# Mutational analysis of a minibinder against cerato-platanin

The starting design is a 63-residue minibinder that lays two helices across a surface formed mostly by loops on cerato-platanin, from Ceratocystis fimbriata f. sp. platani. All structures and effects on binding described here are computational predictions, not measurements.

Target sequence: VSISYDPIYAADLSMGSVACSNGDHGLMAQYPTLGEVPGFPNVGGIPDIAGWDSPSCGTCWKVTIPNGNSIFIRGVDSGRGGFNVNPTAFTKLVGSTEAGRVDNVNYVQVDLSNCINGAN

Starting design: SEKLRRLGEFIVWFHENIMPLIEKKIREELKGVFSEKEIDEIIAEVHDYVAEGNKQLWRKFAQ

This is the structural model for those sequences.
Amino acid sequence: VSISYDPIYAADLSMGSVACSNGDHGLMAQYPTLGEVPGFPNVGGIPDIAGWDSPSCGTCWKVTIPNGNSIFIRGVDSGRGGFNVNPTAFTKLVGSTEAGRVDNVNYVQVDLSNCINGAN
Amino acid sequence: SEKLRRLGEFIVWFHENIMPLIEKKIREELKGVFSEKEIDEIIAEVHDYVAEGNKQLWRKFAQ
Repeated sequence: VSISYDPIYAADLSMGSVACSNGDHGLMAQYPTLGEVPGFPNVGGIPDIAGWDSPSCGTCWKVTIPNGNSIFIRGVDSGRGGFNVNPTAFTKLVGSTEAGRVDNVNYVQVDLSNCINGAN
Repeated sequence: SEKLRRLGEFIVWFHENIMPLIEKKIREELKGVFSEKEIDEIIAEVHDYVAEGNKQLWRKFAQ
């Protein structure tokens, strides 16, 4: 899978613009904007969220790129072909945004505390 | 921006007040022809289209 970034995943983005909006697994009722989600800015679309109200909404993932660097990403949106994250999170993982995308990343679900309690 | 803030408030309101009515109508109109699982999938697809549309509106007014 790959990781990319999208500036749309900014603090002011309405949670009604992502897969994890309303519904049983959505995050919008608690956190109307992306910036209010515990773990911001390390958020974005993840492969395990197939679409609206996925049971994987709000889950935490350790993403590791080929050079061994890793980051914890909290899923709020669907991720076609991979992770698509806030640019600050991407820069922390990769070092810059110049590449646009990094292929062959590994990922594993981890305990939510890794995304919330600042392991990044 | 004030435009993005107001748009965001409208989008939340829409999801709280309008989307449940749309979901209810879809289920009412399709029951007996589609299974409940198929209706769930249709509703999820509608939500995904709405979310994508909201992203496009956001991109338009973030300029």

On the binder's first helix, Ile11, Val12 and His15 cover target Ser14, Gly16 and Met28. On the second, His47 and Asp48 hydrogen-bond to target Trp52, Ala51 and Asn54 meet target Ser17, and Trp58 lies across target Ile8 and Asp12 to Ser14. Binder Lys55 and Arg59 form salt bridges with target Asp77 and Asp6, respectively. Each step mutates the current lead, initially this design.

## 1. Ile11Phe, His47Lys and Asn54Phe

Together, Ile11Phe, His47Lys and Asn54Phe leave computed binding about level, and the lead is unchanged. Phe11 trades target Ser14 for Ser17, while Lys47 and Phe54 stay in contact but give up hydrogen bonds to target Trp52 and Gly16. A new backbone hydrogen bond from binder Gly8 to target Ser14 may partly compensate.

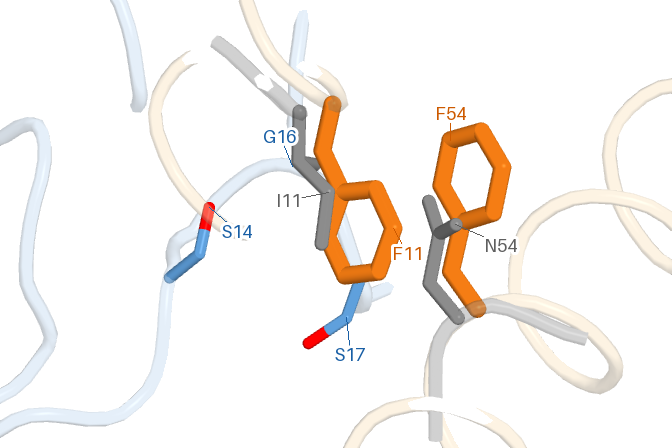
Ile11Phe and Asn54Phe near target Ser14, Gly16 and Ser17, with old side chains gray, new ones orange and target residues blue. Only one of the repeated predictions is pictured each time, with dashes for its possible hydrogen bonds; a bond that most other predictions lack is treated as absent in the text.

## 2. Glu23Phe, His47Ile and Lys55Ser

With Glu23Phe, His47Ile and Lys55Ser, the design ranks far lower. It cannot be placed reliably on the target, so its new contacts are unknown. Glu23 is peripheral in the lead, making the removal of the polar groups of His47 and Lys55 a likelier cause.

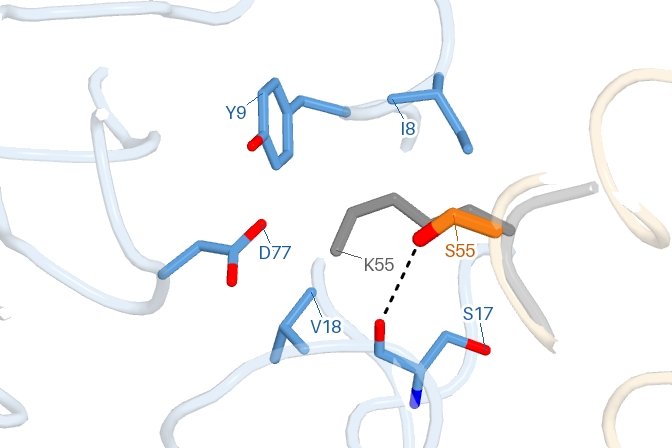
Lys55Ser with target Ile8, Ser17 and Asp77.

## 3. His15Asn and Lys55Phe

His15Asn and Lys55Phe sharply decrease predicted affinity. Asn15 preserves the histidine's hydrogen bonds, whereas Phe55 rests against target Ile8 and Tyr9 without the lysine's bonds to target Ser17 and Asp77. Nonpolar contact appears to be a poor substitute for them.

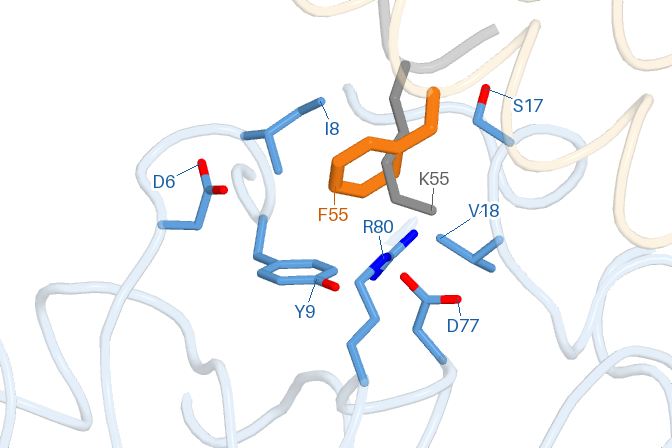
Lys55Phe among target Ile8, Tyr9, Ser17 and Asp77.

## 4. His47Leu and Asp48Tyr

The pair His47Leu and Asp48Tyr underperforms badly in silico, and no dependable binding mode emerges. Both original residues hydrogen-bond to target Trp52, so they may help position the helix, though their effects cannot be separated here.

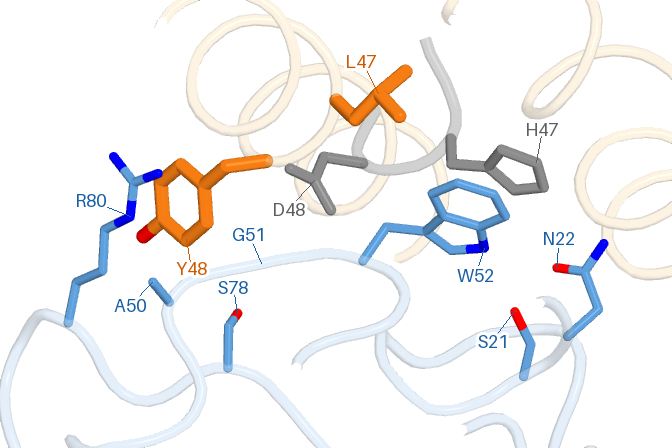
His47Leu and Asp48Tyr with target Asn22, Gly51, Trp52 and Arg80.

## 5. Val12Ile

Val12Ile is predicted to strengthen binding and enters the current lead. Longer by one carbon, isoleucine keeps the contact with target Met28 and also reaches Pro32, probably covering this nonpolar patch more fully.

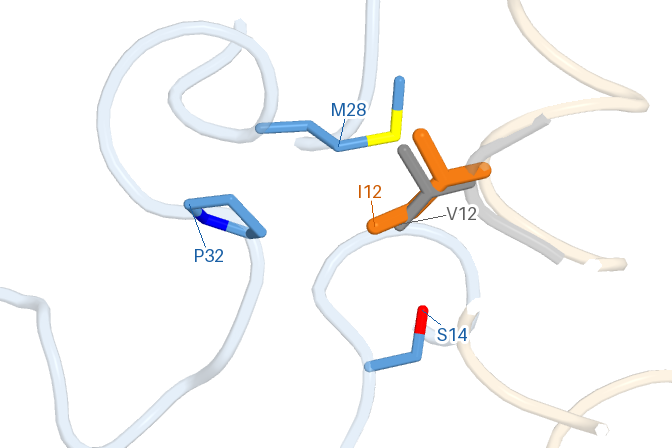
Val12Ile beside target Met28 and Pro32.

## 6. Leu4Arg

Leu4Arg lowers computed binding and is dropped. Leu4 only grazes target Asp12, while arginine forms a salt bridge with it, so the contacts do not explain the decline. An ion pair at the rim may simply gain little in competition with water.

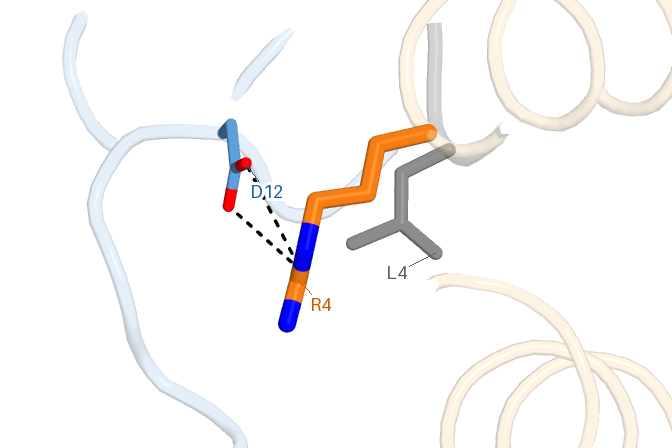
Leu4Arg beside target Asp12.

## 7. Asp48Asn and Trp58Tyr

Carrying Asp48Asn and Trp58Tyr, the design outperforms the current lead in silico and replaces it. Asn48 retains the hydrogen bond to the backbone of target Trp52. Tyr58 gives up target Ile8 and Asp12 but stays against Leu13 and Ser14, adding a hydrogen bond to the latter's backbone. A smaller ring with a polar tip may suit this loop better.

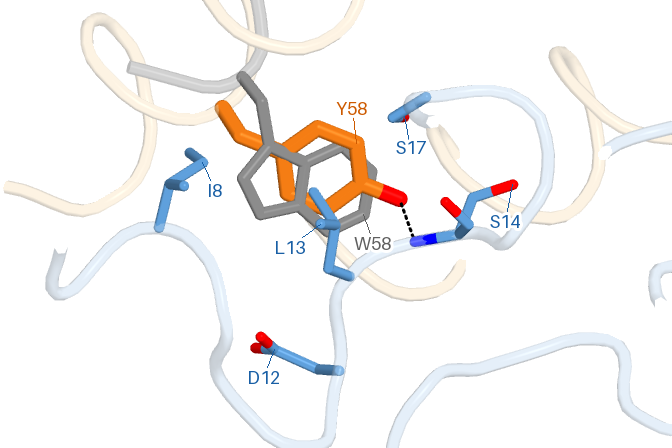
Trp58Tyr with target Ile8, Asp12, Leu13 and Ser14.

## 8. Ile11Phe

On its own, Ile11Phe makes no appreciable difference to predicted affinity and is not kept. The ring only skims target Ser14 and Gly16, where isoleucine sits closely. Binder Gly8 gains a hydrogen bond to target Ser14 as Tyr58 loses its own, possibly an even exchange.

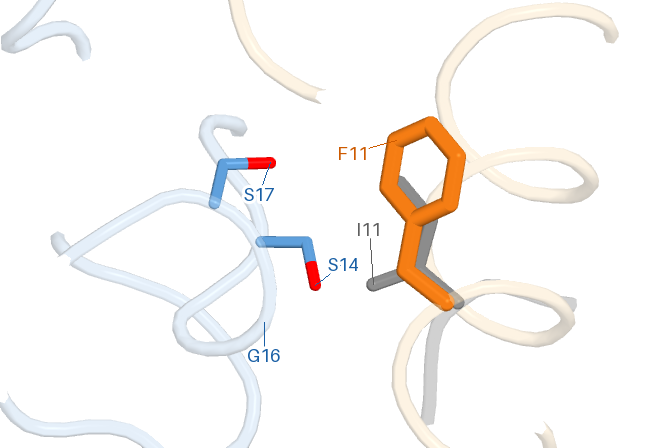
Ile11Phe near target Ser14, Gly16 and Ser17.

## 9. Lys55Tyr and Tyr58Val

After Lys55Tyr and Tyr58Val, computed binding goes down steeply, and the binder's placement becomes uncertain. Tyrosine lacks the charge that pairs with target Asp77, and valine's side chain cannot hydrogen-bond to target Ser14. Either loss could contribute.

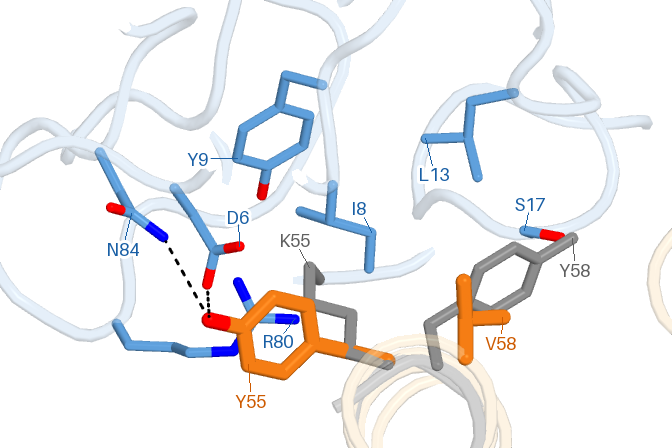
Lys55Tyr and Tyr58Val with target Ile8, Leu13 and Ser17, the old binder overlaid on the new pose.

## 10. Tyr58Glu

Tyr58Glu ranks lower than the current lead. Glutamate still touches target Leu13 and bonds to the Ser14 backbone, and it adds a hydrogen bond to target Ser17. Close packing against Ser14 is lost, however, suggesting that the ring supplies something hydrogen bonds alone do not.

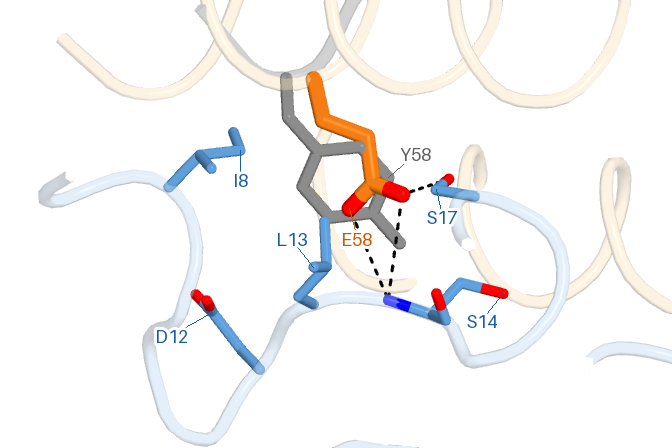
Tyr58Glu with target Leu13, Ser14 and Ser17.

## 11. His15Leu, Glu16Leu and Gln56Glu

His15Leu, Glu16Leu and Gln56Glu slightly increase predicted affinity, and all three are carried forward. Leu15 keeps the contacts with target Gly16 and Met28, Leu16 settles against that methionine where glutamate hardly reaches it, and position 56 still has no stable partner. More nonpolar cover for Met28 is a plausible reason, although no mutation is isolated.

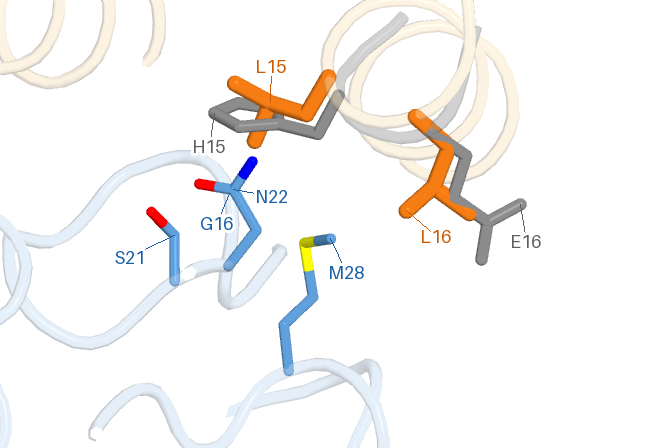
His15Leu and Glu16Leu around target Gly16, Asn22 and Met28.

## 12. His47Asn, Tyr58Trp and Arg59Glu

Combining His47Asn, Tyr58Trp and Arg59Glu is predicted to weaken binding greatly, leaving no trustworthy arrangement of the complex. Glu59 reverses the charge that pairs with target Asp6 and could repel it. The other mutations alter the partners of target Trp52 and Ser14, so the cause may be shared.

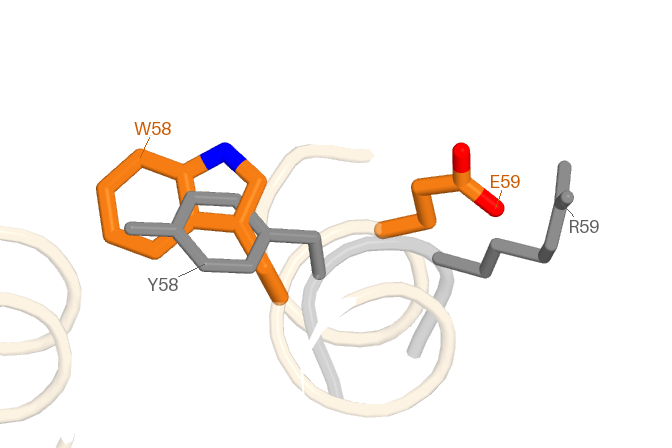
Tyr58Trp and Arg59Glu, with the old binder overlaid on the new pose.

## 13. Asn48Asp

The reversion Asn48Asp ranks level with the current lead, which keeps Asn48. Both residues hydrogen-bond to the backbone of target Trp52, and aspartate's added contact with target Gly51 brings no evident benefit. This points indirectly to Trp58Tyr as the source of the gain in step 7.

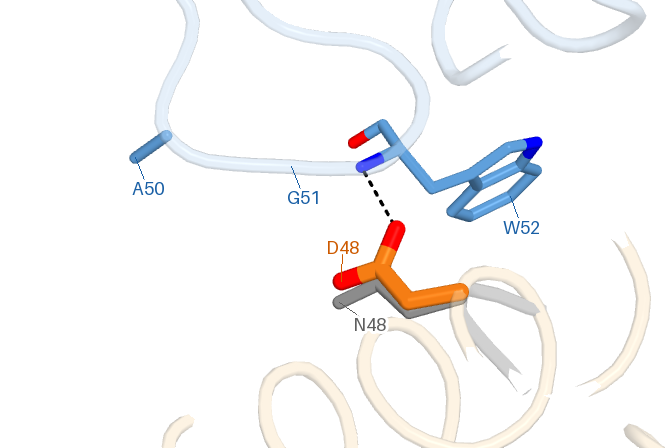
Asn48Asp beside target Gly51 and Trp52.

## 14. Lys55Tyr

Lys55Tyr alone causes a large fall in computed binding. Tyrosine hydrogen-bonds to target Asp6 and touches Ile8 and Arg80, but forfeits the salt bridge to target Asp77 and the bond to the Ser17 backbone. This isolates the importance of the lysine, which probably lies in these polar interactions.

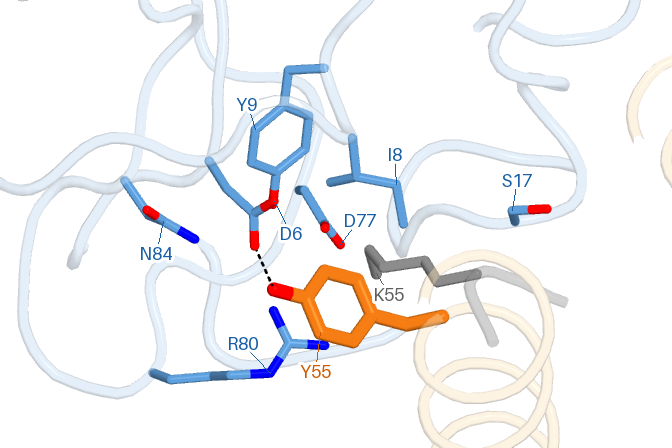
Lys55Tyr among target Asp6, Ile8, Ser17, Asp77 and Arg80.

## 15. Ile12Val and Asn48Gln

With Ile12Val and Asn48Gln, predicted affinity decreases. Gln48 preserves the bond to the target Trp52 backbone and adds packing there, while Val12 no longer reaches target Pro32. That loss mirrors step 5, though the glutamine may also contribute.

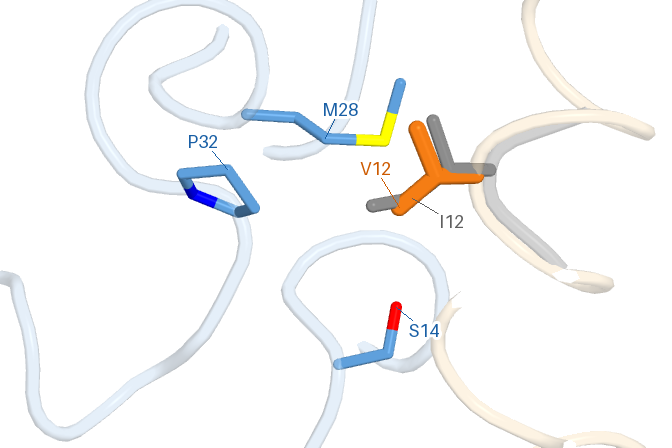
Ile12Val beside target Met28 and Pro32.

## 16. Leu4Lys, His47Ile and Lys55His

The variant bearing Leu4Lys, His47Ile and Lys55His underperforms by a wide margin in silico. Lys4 gains a salt bridge to target Asp12, but Ile47 loses the hydrogen bond to target Trp52. His55 still bonds to target Ser17 while losing Ile8 and Asp77, which suggests that a shorter, mostly neutral donor cannot stand in for lysine.

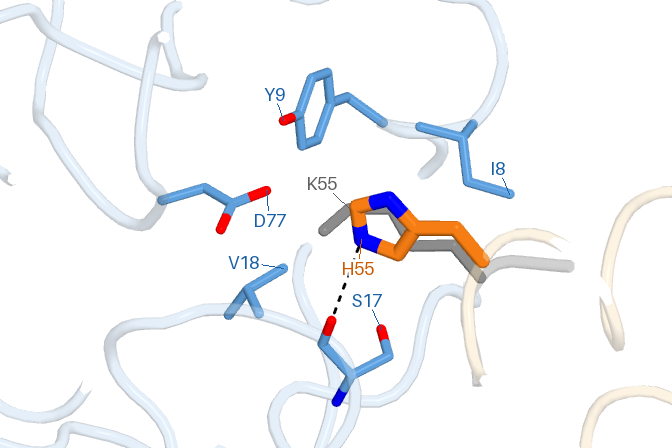
Lys55His with target Ile8, Ser17 and Asp77.

## 17. Ile12Val, Tyr49Phe and Tyr58Met

Ile12Val, Tyr49Phe and Tyr58Met together rank lower than the current lead. Val12 again loses target Pro32, and Met58 keeps target Leu13 but not Ser14. Position 49 has no lasting target contact before or after, so the other two mutations are the likelier causes.

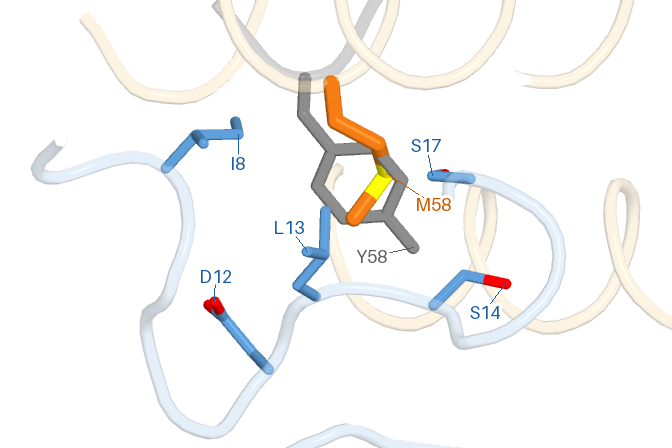
Tyr58Met with target Leu13 and Ser14.

## The final design and what the target favors

The best design is the lead from step 11, which ranks far above the start in predicted binding. It carries Val12Ile, His15Leu, Glu16Leu, Asp48Asn, Gln56Glu and Trp58Tyr.

Final design: SEKLRRLGEFIIWFLLNIMPLIEKKIREELKGVFSEKEIDEIIAEVHNYVAEGNKELYRKFAQ

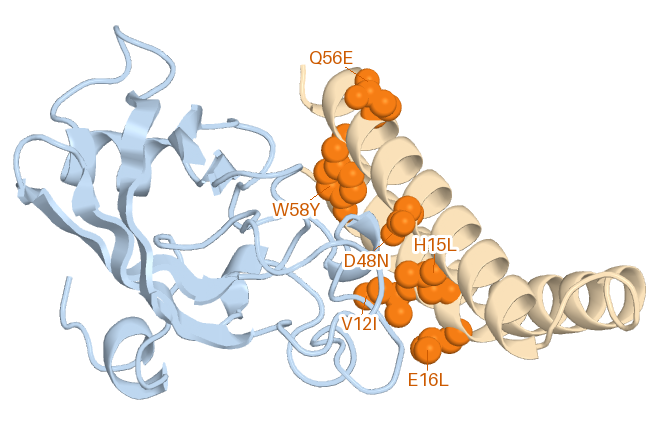
The final complex, with the target pale blue, the binder pale orange and side chains that differ from the start as orange spheres.

The predictions most clearly favor lysine at binder position 55, where a long, cationic side chain can lie along target Ile8, bond to the Ser17 backbone and pair with Asp77. Every variant replacing it ranks far lower. At position 58 they favor tyrosine, which combines ring packing with a hydrogen bond to target Ser14. On the first helix they favor aliphatic cover for target Met28 and Pro32, with isoleucine at 12 and, more tentatively, leucines at 15 and 16.

Facing target Trp52, polar residues appear preferable. Asparagine and aspartate serve equally at 48, and histidine is the safest choice at 47, although lysine is tolerated in one combination. Arg59 opposite target Asp6 also seems worth keeping, but the evidence for 47 and 59 comes only from combined mutations. The predictions give no reason to enlarge binder Ile11, and they argue against arginine at 4, glutamate at 58, or trading the charge of Lys55 for aromatic contact.